# Substitutions in an antibody Fv against AfsQ1

The target is the bacterial transcriptional regulatory protein AfsQ1.

Target sequence: MSEKKILFVDDEVQILQMLEEAFKLYDYKVLTAESAESALEILAKESIMVMFLDLKLPGMSGIDLCRQIRKKNQIAVIHALTGYSNFFGLLECRSAGFDDFFIKPVGLKALFKAAESAFEKIERWKVFEYDLA

Starting Fv, numbered sequentially along each chain: VH: EVQLQESGPSLVKPSQTLSLTCSVTGDSDDIDIWSWIRKFPGNKLEYMGYIHDLGKTAYHPSLKSRISITRDTSKNQHYLQLSSVTTEDTATYYCANFLMIYWGEGTLVTVSA VL: DIVLTQSPATLSVTPGDSVSLSCRASQSIGKRLHWYQQKSHESPRLLIKYTSMRMSGIPSRFSGSGSGTDFTLSINSVETEDFGMYFCQQFTAALSTFGGGTKLEIK

Backbone model:
């Protein structure tokens, strides 16, 4: 069973530290990035299949980051965290390849449920991927 | 909103096991991790340990040979047991949620012959 | 274990004074430092989480700063309801620890 790795991307360090502390208590391996560019550097070195991306990031946006990730990874579960909601934002998230989104402030219970569901999905897809390889 | 209430004996003899219950009412958007903290005479606080909803525990190293935290999800309760107590375990015992926003009222436990 | 050292142990002030309470960690904890107030006969109350994030309902005269190993709780223009004990706390993924406390008392 692979170690359960999650990537959180948010430019607010205090949010990243809170999420890291909470998820480590449940034995997740947590990686954090303060920018889309730093996230891509991590993804070049680590196999991560579950991610939460803030949409508002300095430089490259979370939407653009998701598009970059999807060029090489169609299976990962990628969730958006956003400080706003509108219909155009939802459609842009879907078209970028996000699996779901959460409007900040989001409760930790909801994020844990999303992570559990994501890893269950990844496990089902791993069985399928082995059969096709 | 969550309310927590500690209960159990207020007097325990040395060498016995201290047993406390935390009853949780209400609901929260936070994760289900529940902590025990104690305050000694002289106002020193010690984090004793936690239990989360999957049953995993972590304990302060100085207590790990004597402490047990368990839970009953059907009763929405969690329990502290501290074995082989001495007078140095006299303290006010609190339970709290993960973010420590919600604290119980605390219960004073005196260890005395 | 990460040891938190609070100073001073007691701080005697007159209402209206501005004060700073110090908390030092034995190793770097980033911004994972939290501040609590405890008045007589009450449970601890979380004031500030993650160094500087003030909790809802906490007056703006309370502020926090620092990073790494050195942290400060500032109270601008102390009011009579502010007297009591103040604790810093760290919570990394392993276990939490508390500082020894600072008593804020009337001069």
């Amino acid at each position: 069973m692979s170690e359960k790795k999650i990537l959180f991307v948010d430019d607010e360090v205090q949010i990243l530290q809170m999420l890291e502390e909470a998820f480590k208590l449940y034995d997740y391996k947590v990686l954090t990035a303060e920018s889309a560019e730093s996230a891509l550097e991590i993804l070049a070195k680590e196999s991560i299949m579950v991610m939460f991306l803030d949409l508002k990031l300095p430089g490259m946006s979370g939407i653009d980051l998701c598009r970059q990730i999807r060029k090489k990874n169609q299976i990962a579960v990628i969730h958006a965290l956003t400080g706003y909601s509108n219909f155009f934002g939802l459609l842009e998230c879907r078209s970028a390849g996000f699996d779901d989104f959460f409007i900040k402030p989001v409760g930790l219970k909801a994020l844990f449920k999303a992570a559990e569901s994501a890893f269950e999905k990844i496990e089902r897809w791993k069985v399928f991927e082995y059969d096709l390889a | 909103e969550v309310q927590l209430q500690e209960s159990g004996p207020s007097l325990v003899k040395p060498s016995q096991t201290l047993s406390l219950t935390c009853s949780v009412t209400g609901d929260s958007d936070d994760i289900d991790i529940w902590s025990w903290i104690r305050k000694f005479p002289g106002n020193k606080l010690e984090y004793m340990g936690y239990i989360h909803d999957l049953g995993k525990t972590a304990y302060h190293p100085s207590l790990k040979s004597r402490i047990s935290i368990t839970r009953d999800t059907s009763k929405n309760q969690h329990y502290l047991q501290l074995s082989s107590v001495t007078t140095e375990d006299t303290a006010t015992y609190y339970c709290a949620n993960f973010l420590m926003i919600y604290w119980g009222e605390g219960t004073l436990v005196t260890v005395s012959a | 274990d990460i040891v938190l050292t609070q100073s001073p142990a007691t701080l005697s002030v007159t209402p209206g004074d501005s004060v700073s309470l110090s908390c030092r960690a034995s190793q770097s904890i980033g911004k994972r430092l939290h501040w609590y107030q405890q008045k007589s006969h009450e449970s601890p109350r979380l004031l500030i989480k993650y160094t500087s994030m003030r909790m809802s309902g906490i007056p703006s005269r309370f502020s926090g700063s620092g990073s790494g190993t050195d942290f400060t709780l500032s109270i601008n223009s102390v009011e009579t309801e502010d007297f009591g004990m103040y604790f810093c706390q760290q919570f990394t993924a392993a276990l939490s620890t508390f500082g020894g406390g600072t008593k804020l008392e009337i001069k």

All structures and changes in binding described here are computed predictions, not measurements.

## Heavy His52Gln and Phe98Glu, light Phe91Ile

Q: How does a mutant with heavy His52Gln, heavy Phe98Glu and light Phe91Ile compare with the starting design?

A: It scores far below, so the starting design is the current lead. Originally, heavy His52 rests against target Tyr26, heavy Phe98 against target Ala22 and Leu25, and light Phe91 against target Leu25. The mutant cannot be placed reliably on the target. Putting a charge beside this nonpolar patch may be costly, though no substitution is isolated.

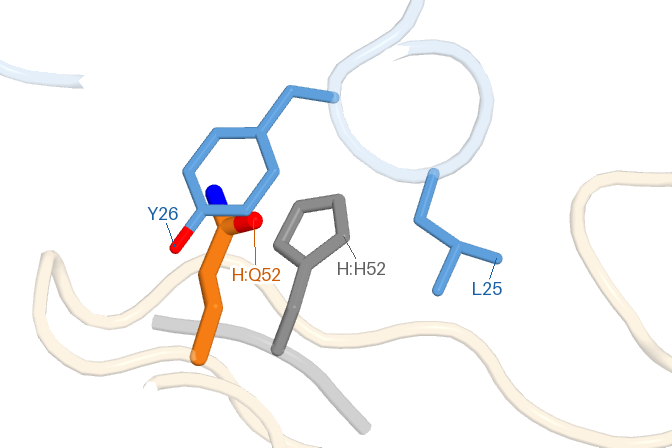
Heavy His52Gln near target Leu25 and Tyr26, with the old side chain gray, the new one orange and target residues blue. Here and below, any dashes link polar atoms that lie close in one sampled model; the description keeps to bonds found in a majority of the models.

## Heavy Ile33Asn and His52Phe, light Lys31Val

Q: What follows from heavy Ile33Asn, heavy His52Phe and light Lys31Val?

A: Together they are expected to hurt greatly, and the current lead stays. Heavy Ile33 covers target Leu25 and Tyr26, heavy His52 adjoins that tyrosine, and light Lys31 meets target Gln14 and Gln17. Polar asparagine may cover the hydrophobic pair poorly, but without a dependable model of the complex the cause is uncertain.

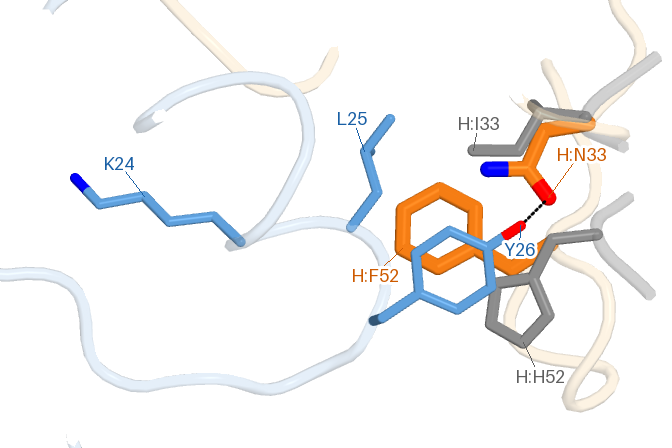
Heavy His52Phe and Ile33Asn beside target Lys24, Leu25 and Tyr26.

## Heavy Ile31Leu

Q: What does heavy Ile31Leu do in CDR-H1?

A: This mutant scores above the current lead and replaces it. Leucine keeps isoleucine's contacts with target Tyr26, Leu108 and Phe112 and also reaches target Ala22. The side chains are equally large, so branching farther from the backbone probably fits this hydrophobic pocket better.

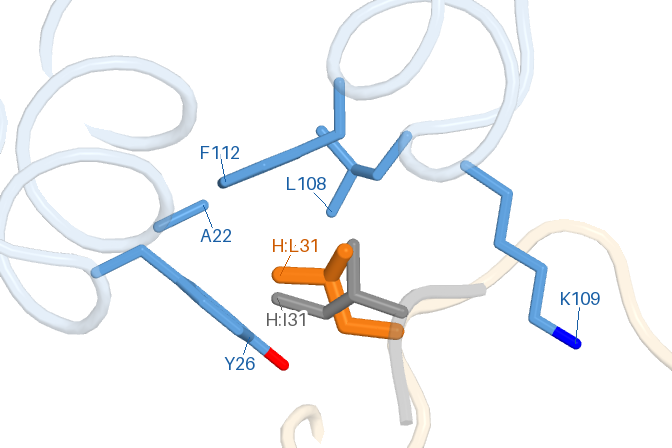
Heavy Ile31Leu among target Ala22, Tyr26, Leu108, Lys109 and Phe112.

## Light Lys31Leu, Met55Glu and Phe91Ser

Q: How does the design fare with light Lys31Leu, Met55Glu and Phe91Ser?

A: The set is expected to help, and all three enter the current lead. Light Leu31 retains the contact with target Gln14 and the backbone hydrogen bond to Gln17, while adding nonpolar contact with target Val13. Light Phe91 only grazes target Glu21 at this stage, whereas serine's hydroxyl hydrogen-bonds to it. Either gain could matter; neither residue at light 55 engages the target consistently.

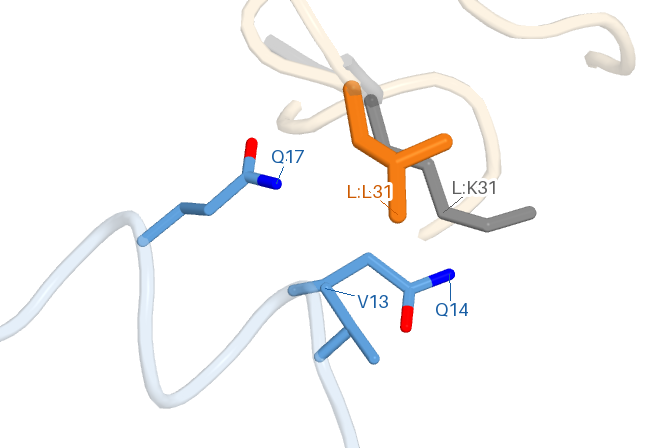
Light Lys31Leu beside target Val13, Gln14 and Gln17.

## Heavy Asp29Tyr, light Tyr50Phe and Thr92Ile

Q: Where do heavy Asp29Tyr, light Tyr50Phe and light Thr92Ile leave the design?

A: It scores far below the current lead, which is kept. Lacking a hydroxyl, light Phe50 loses the hydrogen bond and packing with target Glu21, though it gains a backbone hydrogen bond to target Gln14. Heavy Tyr29 keeps the backbone link to target Lys109 but loses Gly107 and Leu108. Light Ile92 gives up a faint touch on target Glu21. The lost hydrogen bonds plausibly share the blame.

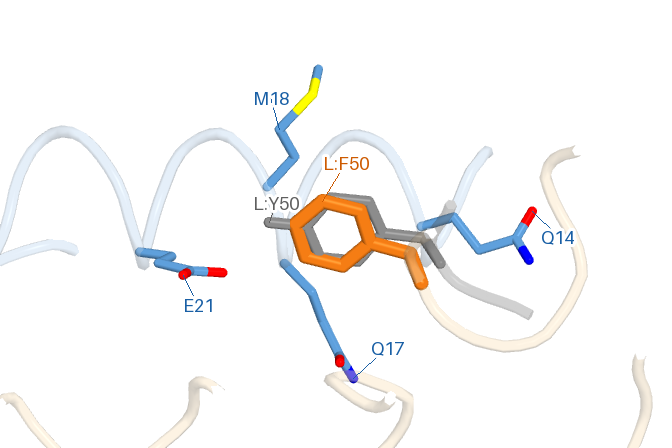
Light Tyr50Phe with target Gln14, Gln17, Met18 and Glu21.

## Heavy Asp30Leu and Leu54Asn, light Ser96Leu

Q: What is the effect of heavy Asp30Leu, heavy Leu54Asn and light Ser96Leu?

A: They are expected to hurt badly and are dropped. Heavy Leu54 lies against target Tyr26, and asparagine loses that contact. Heavy Tyr50 also leaves target Leu25, and heavy Phe98 leaves target Ala22 and Leu108. Heavy 30 just brushes target Lys109 either way and light 96 has no lasting contact, making heavy 54 the likeliest cause.

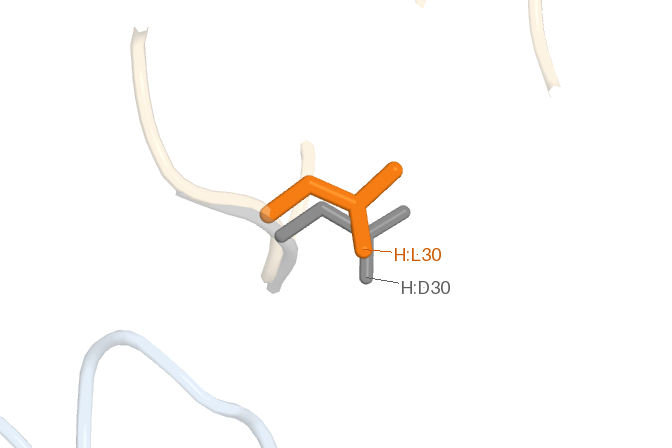
Heavy Asp30Leu, with no target residue near enough to draw.

## Heavy Asp30Leu, Ile33Val and Phe98Tyr

Q: What happens when heavy Asp30Leu is combined with heavy Ile33Val and Phe98Tyr?

A: The mutant scores above the current lead, and all three substitutions are carried forward. Heavy Tyr98 preserves the ring's contacts with target Ala22, Leu25 and Leu108. The smaller heavy Val33 keeps target Tyr26 but releases Leu25, and heavy Leu30 stays peripheral. Elsewhere, light Tyr50 gains a backbone hydrogen bond to target Gln14, while heavy Asp29 loses its bond to target Leu108 and heavy Leu31 leaves target Tyr26. These mixed changes do not explain the gain.

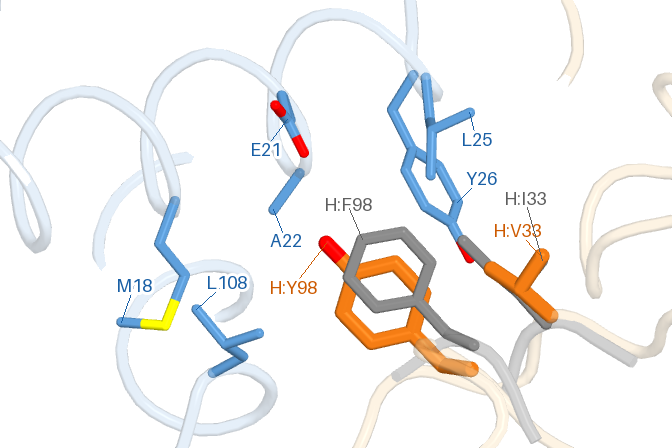
Heavy Phe98Tyr and Ile33Val with target Met18, Glu21, Ala22, Leu25, Tyr26 and Leu108.

## Heavy His52Asn, Leu54Asn and Met100Leu

Q: How do heavy His52Asn, Leu54Asn and Met100Leu compare with the current lead?

A: This combination scores below it and is set aside. Like histidine, heavy Asn52 hydrogen-bonds to the backbone of target Leu25 and contacts Tyr26. Heavy 100 makes no regular contact before or after. Heavy Asn54, however, scarcely reaches target Tyr26, and heavy Tyr98 loses target Leu108. Reduced hydrophobic packing probably outweighs gains elsewhere, such as heavy Val33 meeting target Leu25.

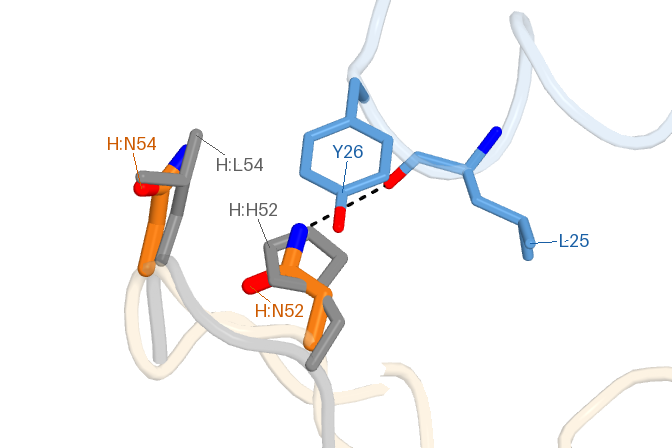
Heavy His52Asn and Leu54Asn beside target Leu25 and Tyr26.

## Light Gly30Asp

Q: What comes of light Gly30Asp in CDR-L1?

A: It scores about level with the current lead and is not adopted. Glycine and aspartate both merely skim target Gln17, so the added charge seems to find neither a partner nor an obstacle.

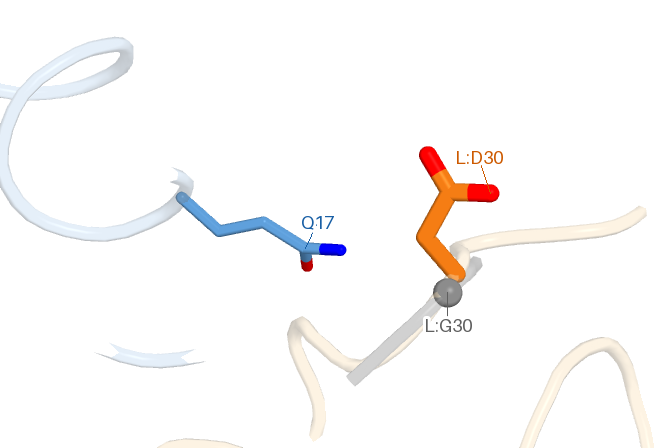
Light Gly30Asp near target Gln17.

## Heavy Leu54Asn

Q: What does heavy Leu54Asn do by itself?

A: Alone, it is expected to hurt severely, so leucine stays. Its contact with target Tyr26 disappears. Despite some gains elsewhere, heavy Tyr50 and Lys56 also lose target Leu25, and light Arg32 loses packing with target Glu21. All three mutants containing heavy Asn54 fall below their leads, suggesting that a nonpolar side chain against target Tyr26 helps seat CDR-H2.

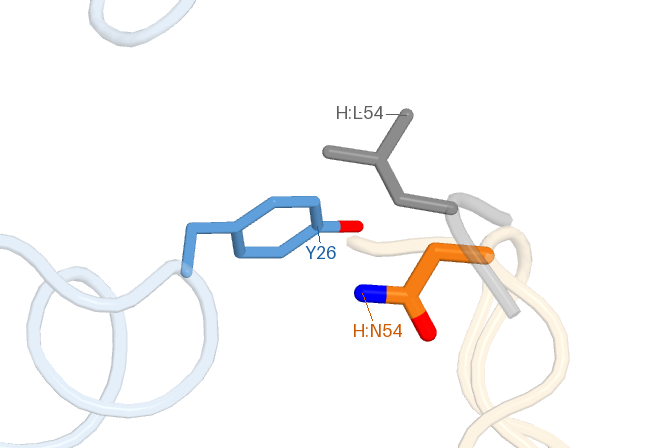
Heavy Leu54Asn beside target Tyr26.

## Heavy Asp27Tyr and Val33Leu, light Ser91Glu

Q: What is predicted for heavy Asp27Tyr, heavy Val33Leu and light Ser91Glu?

A: The mutant scores far below the current lead and is discarded. Its position on the target is too uncertain to assign contacts. In the current lead, heavy Asp27 grazes target Lys109, heavy Val33 meets target Tyr26, and light Ser91 hydrogen-bonds to target Glu21. Glutamate at light 91 could repel Glu21, and leucine at heavy 33 might fit awkwardly, but neither is tested alone.

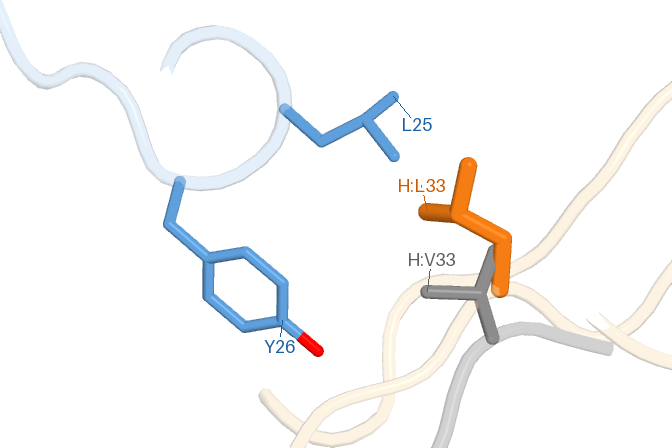
Heavy Val33Leu laid onto the earlier design's pose, beside target Leu25 and Tyr26.

## Heavy Leu99Phe

Q: How does heavy Leu99Phe in CDR-H3 affect the design?

A: Little net change is expected, and the current lead stands. Leucine has no persistent contact, while phenylalanine reaches target Met18, Ala22 and Leu108. Heavy Tyr98 gives up the latter two and hydrogen-bonds to target Glu21 instead, and heavy Asp32 loses its salt bridge to target Lys109. The new ring apparently takes over surface its neighbor already covered, so gains and losses cancel.

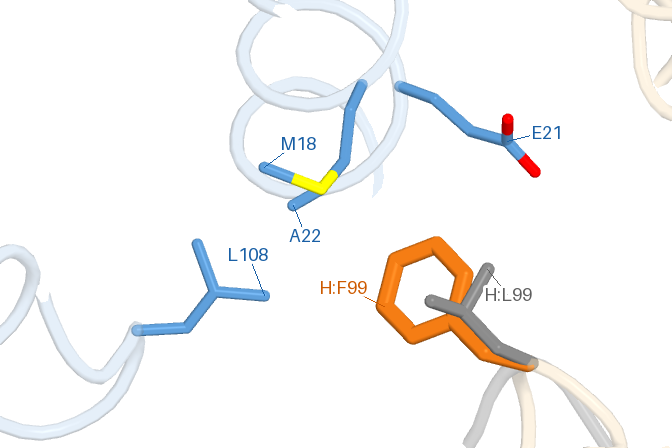
Heavy Leu99Phe among target Met18, Glu21, Ala22 and Leu108.

## Heavy Leu31Tyr and Asp53Asn, light Leu31His

Q: What results from heavy Leu31Tyr, heavy Asp53Asn and light Leu31His?

A: They are expected to hurt substantially, and none is kept. Heavy Tyr31 stays against target Phe112 and gains hydrogen bonds with target Tyr26 and Glu116, but abandons Ala22 and Leu108, perhaps being too bulky for the pocket. Heavy Asn53 loses aspartate's hydrogen bond to target Tyr26, and light His31 loses target Val13. Heavy Ser28 and Asp32 also release target Lys109. The damage cannot be assigned to one substitution.

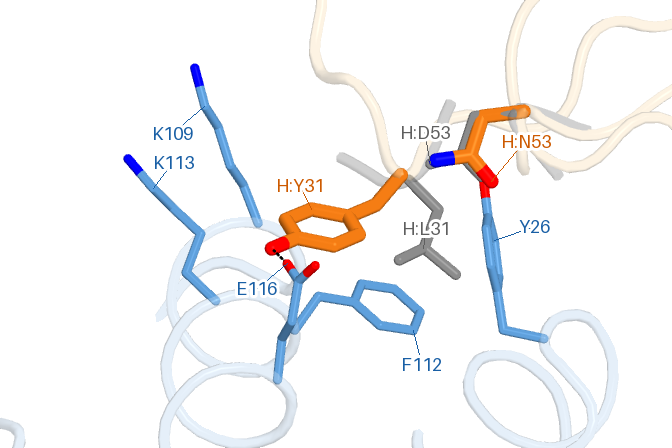
Heavy Leu31Tyr and Asp53Asn, with the old binder laid onto the new pose, near target Tyr26, Lys109, Phe112, Lys113 and Glu116.

## Heavy Asp29Phe, Leu31Glu and Lys56Arg

Q: How does a mutant with heavy Asp29Phe, Leu31Glu and Lys56Arg fare?

A: It scores far below the current lead, which remains. Heavy Glu31 keeps only target Phe112, and both it and heavy Tyr98 lose target Ala22 and Leu108. Heavy Arg56 reproduces lysine's salt bridge to target Asp27 and hydrogen bond to the Leu25 backbone. Heavy Phe29 still bonds through its backbone to target Lys109, adding Leu108, although heavy Ser28 loses Lys109. A carboxylate at the hydrophobic pocket is the most plausible problem.

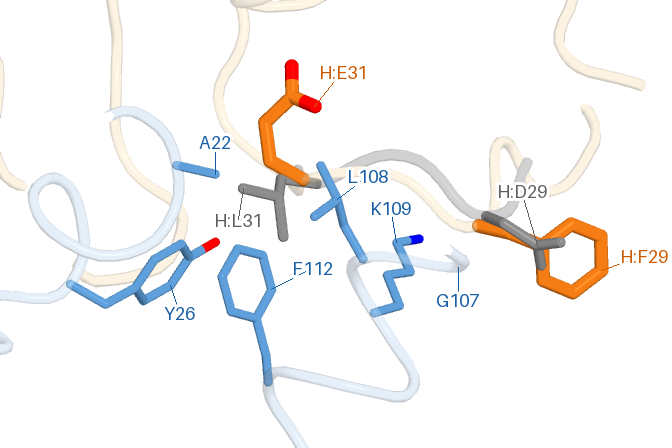
Heavy Leu31Glu and Asp29Phe with target Ala22, Tyr26, Gly107, Leu108, Lys109 and Phe112.

## Light Leu31Phe, Tyr50Phe and Ser52Tyr

Q: What do light Leu31Phe, Tyr50Phe and Ser52Tyr do together?

A: They are expected to hurt, leaving the current lead in place. Light Phe50 still lies against target Glu21 but cannot hydrogen-bond to it, and it loses target Gln14. Light Tyr52 trades serine's hydrogen bond to target Gln14 for packing, while light Phe31 keeps target Val13 but shifts from Gln14 toward Gln17. This polar face of the helix seems to favor hydrogen bonds over extra ring surface.

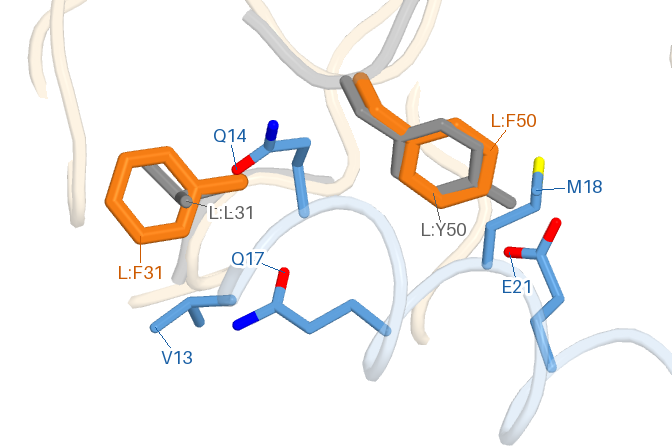
Light Tyr50Phe and Leu31Phe with target Val13, Gln14, Gln17, Met18 and Glu21.

## Heavy His52Asn and Gly55Asp, light Gly30Asp

Q: Where does a mutant with heavy His52Asn, heavy Gly55Asp and light Gly30Asp land?

A: It scores roughly even with the current lead and does not replace it. Heavy Asn52 again matches histidine's contacts with target Leu25 and Tyr26. Heavy 55 remains without a stable partner, and light 30 still only skims target Gln17. Added packing by heavy Val33 on target Leu25 and heavy Lys56 on target Asp27 brings no evident benefit.

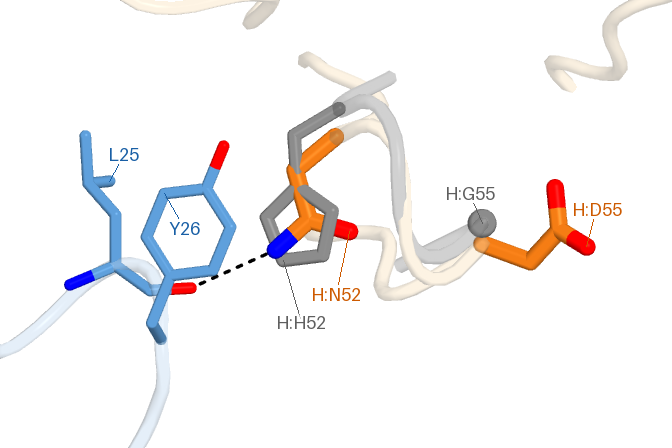
Heavy His52Asn and Gly55Asp near target Leu25 and Tyr26.

## The best design and what AfsQ1 favors

The best design carries heavy Asp30Leu, Ile31Leu, Ile33Val and Phe98Tyr with light Lys31Leu, Met55Glu and Phe91Ser. It scores far above the starting design, and its predicted interface is moderately confident.

Final sequence: VH: EVQLQESGPSLVKPSQTLSLTCSVTGDSDLLDVWSWIRKFPGNKLEYMGYIHDLGKTAYHPSLKSRISITRDTSKNQHYLQLSSVTTEDTATYYCANYLMIYWGEGTLVTVSA VL: DIVLTQSPATLSVTPGDSVSLSCRASQSIGLRLHWYQQKSHESPRLLIKYTSMRESGIPSRFSGSGSGTDFTLSINSVETEDFGMYFCQQSTAALSTFGGGTKLEIK

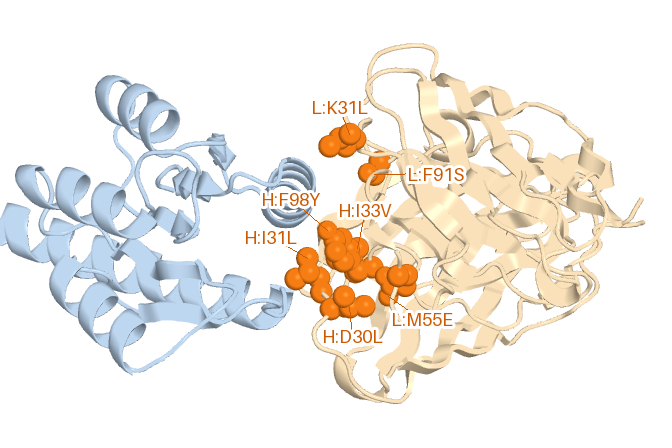
The final complex, with the target pale blue, the binder pale orange and side chains that differ from the start as orange spheres.

The predictions favor nonpolar cover for target Ala22, Leu25, Tyr26, Leu108 and Phe112. The clearest evidence, from single substitutions, supports leucine at heavy 31 and 54. An aromatic ring at heavy 98 and valine at heavy 33 complete this patch.

Around it, the favored design supplies polar partners. Heavy His52, for which asparagine appears to serve too, bonds to the target Leu25 backbone, and heavy Asp53 to target Tyr26. Heavy Lys56 pairs with target Asp27, while heavy Asp32 and the CDR-H1 backbone hold target Lys109. Light Tyr50, Ser52 and Ser91 offer hydroxyls to target Gln14 and Glu21, light Arg32 pairs with target Glu20 and Glu21, and light Leu31 covers target Val13.

The predictions argue against asparagine at heavy 54. Less certainly, since these come only in combinations, they disfavor charged or bulky residues at heavy 31, acids at heavy 98 or light 91, and removal of the light Tyr50 hydroxyl. Adding charge at the rim, or a ring over surface already covered, is expected to gain little.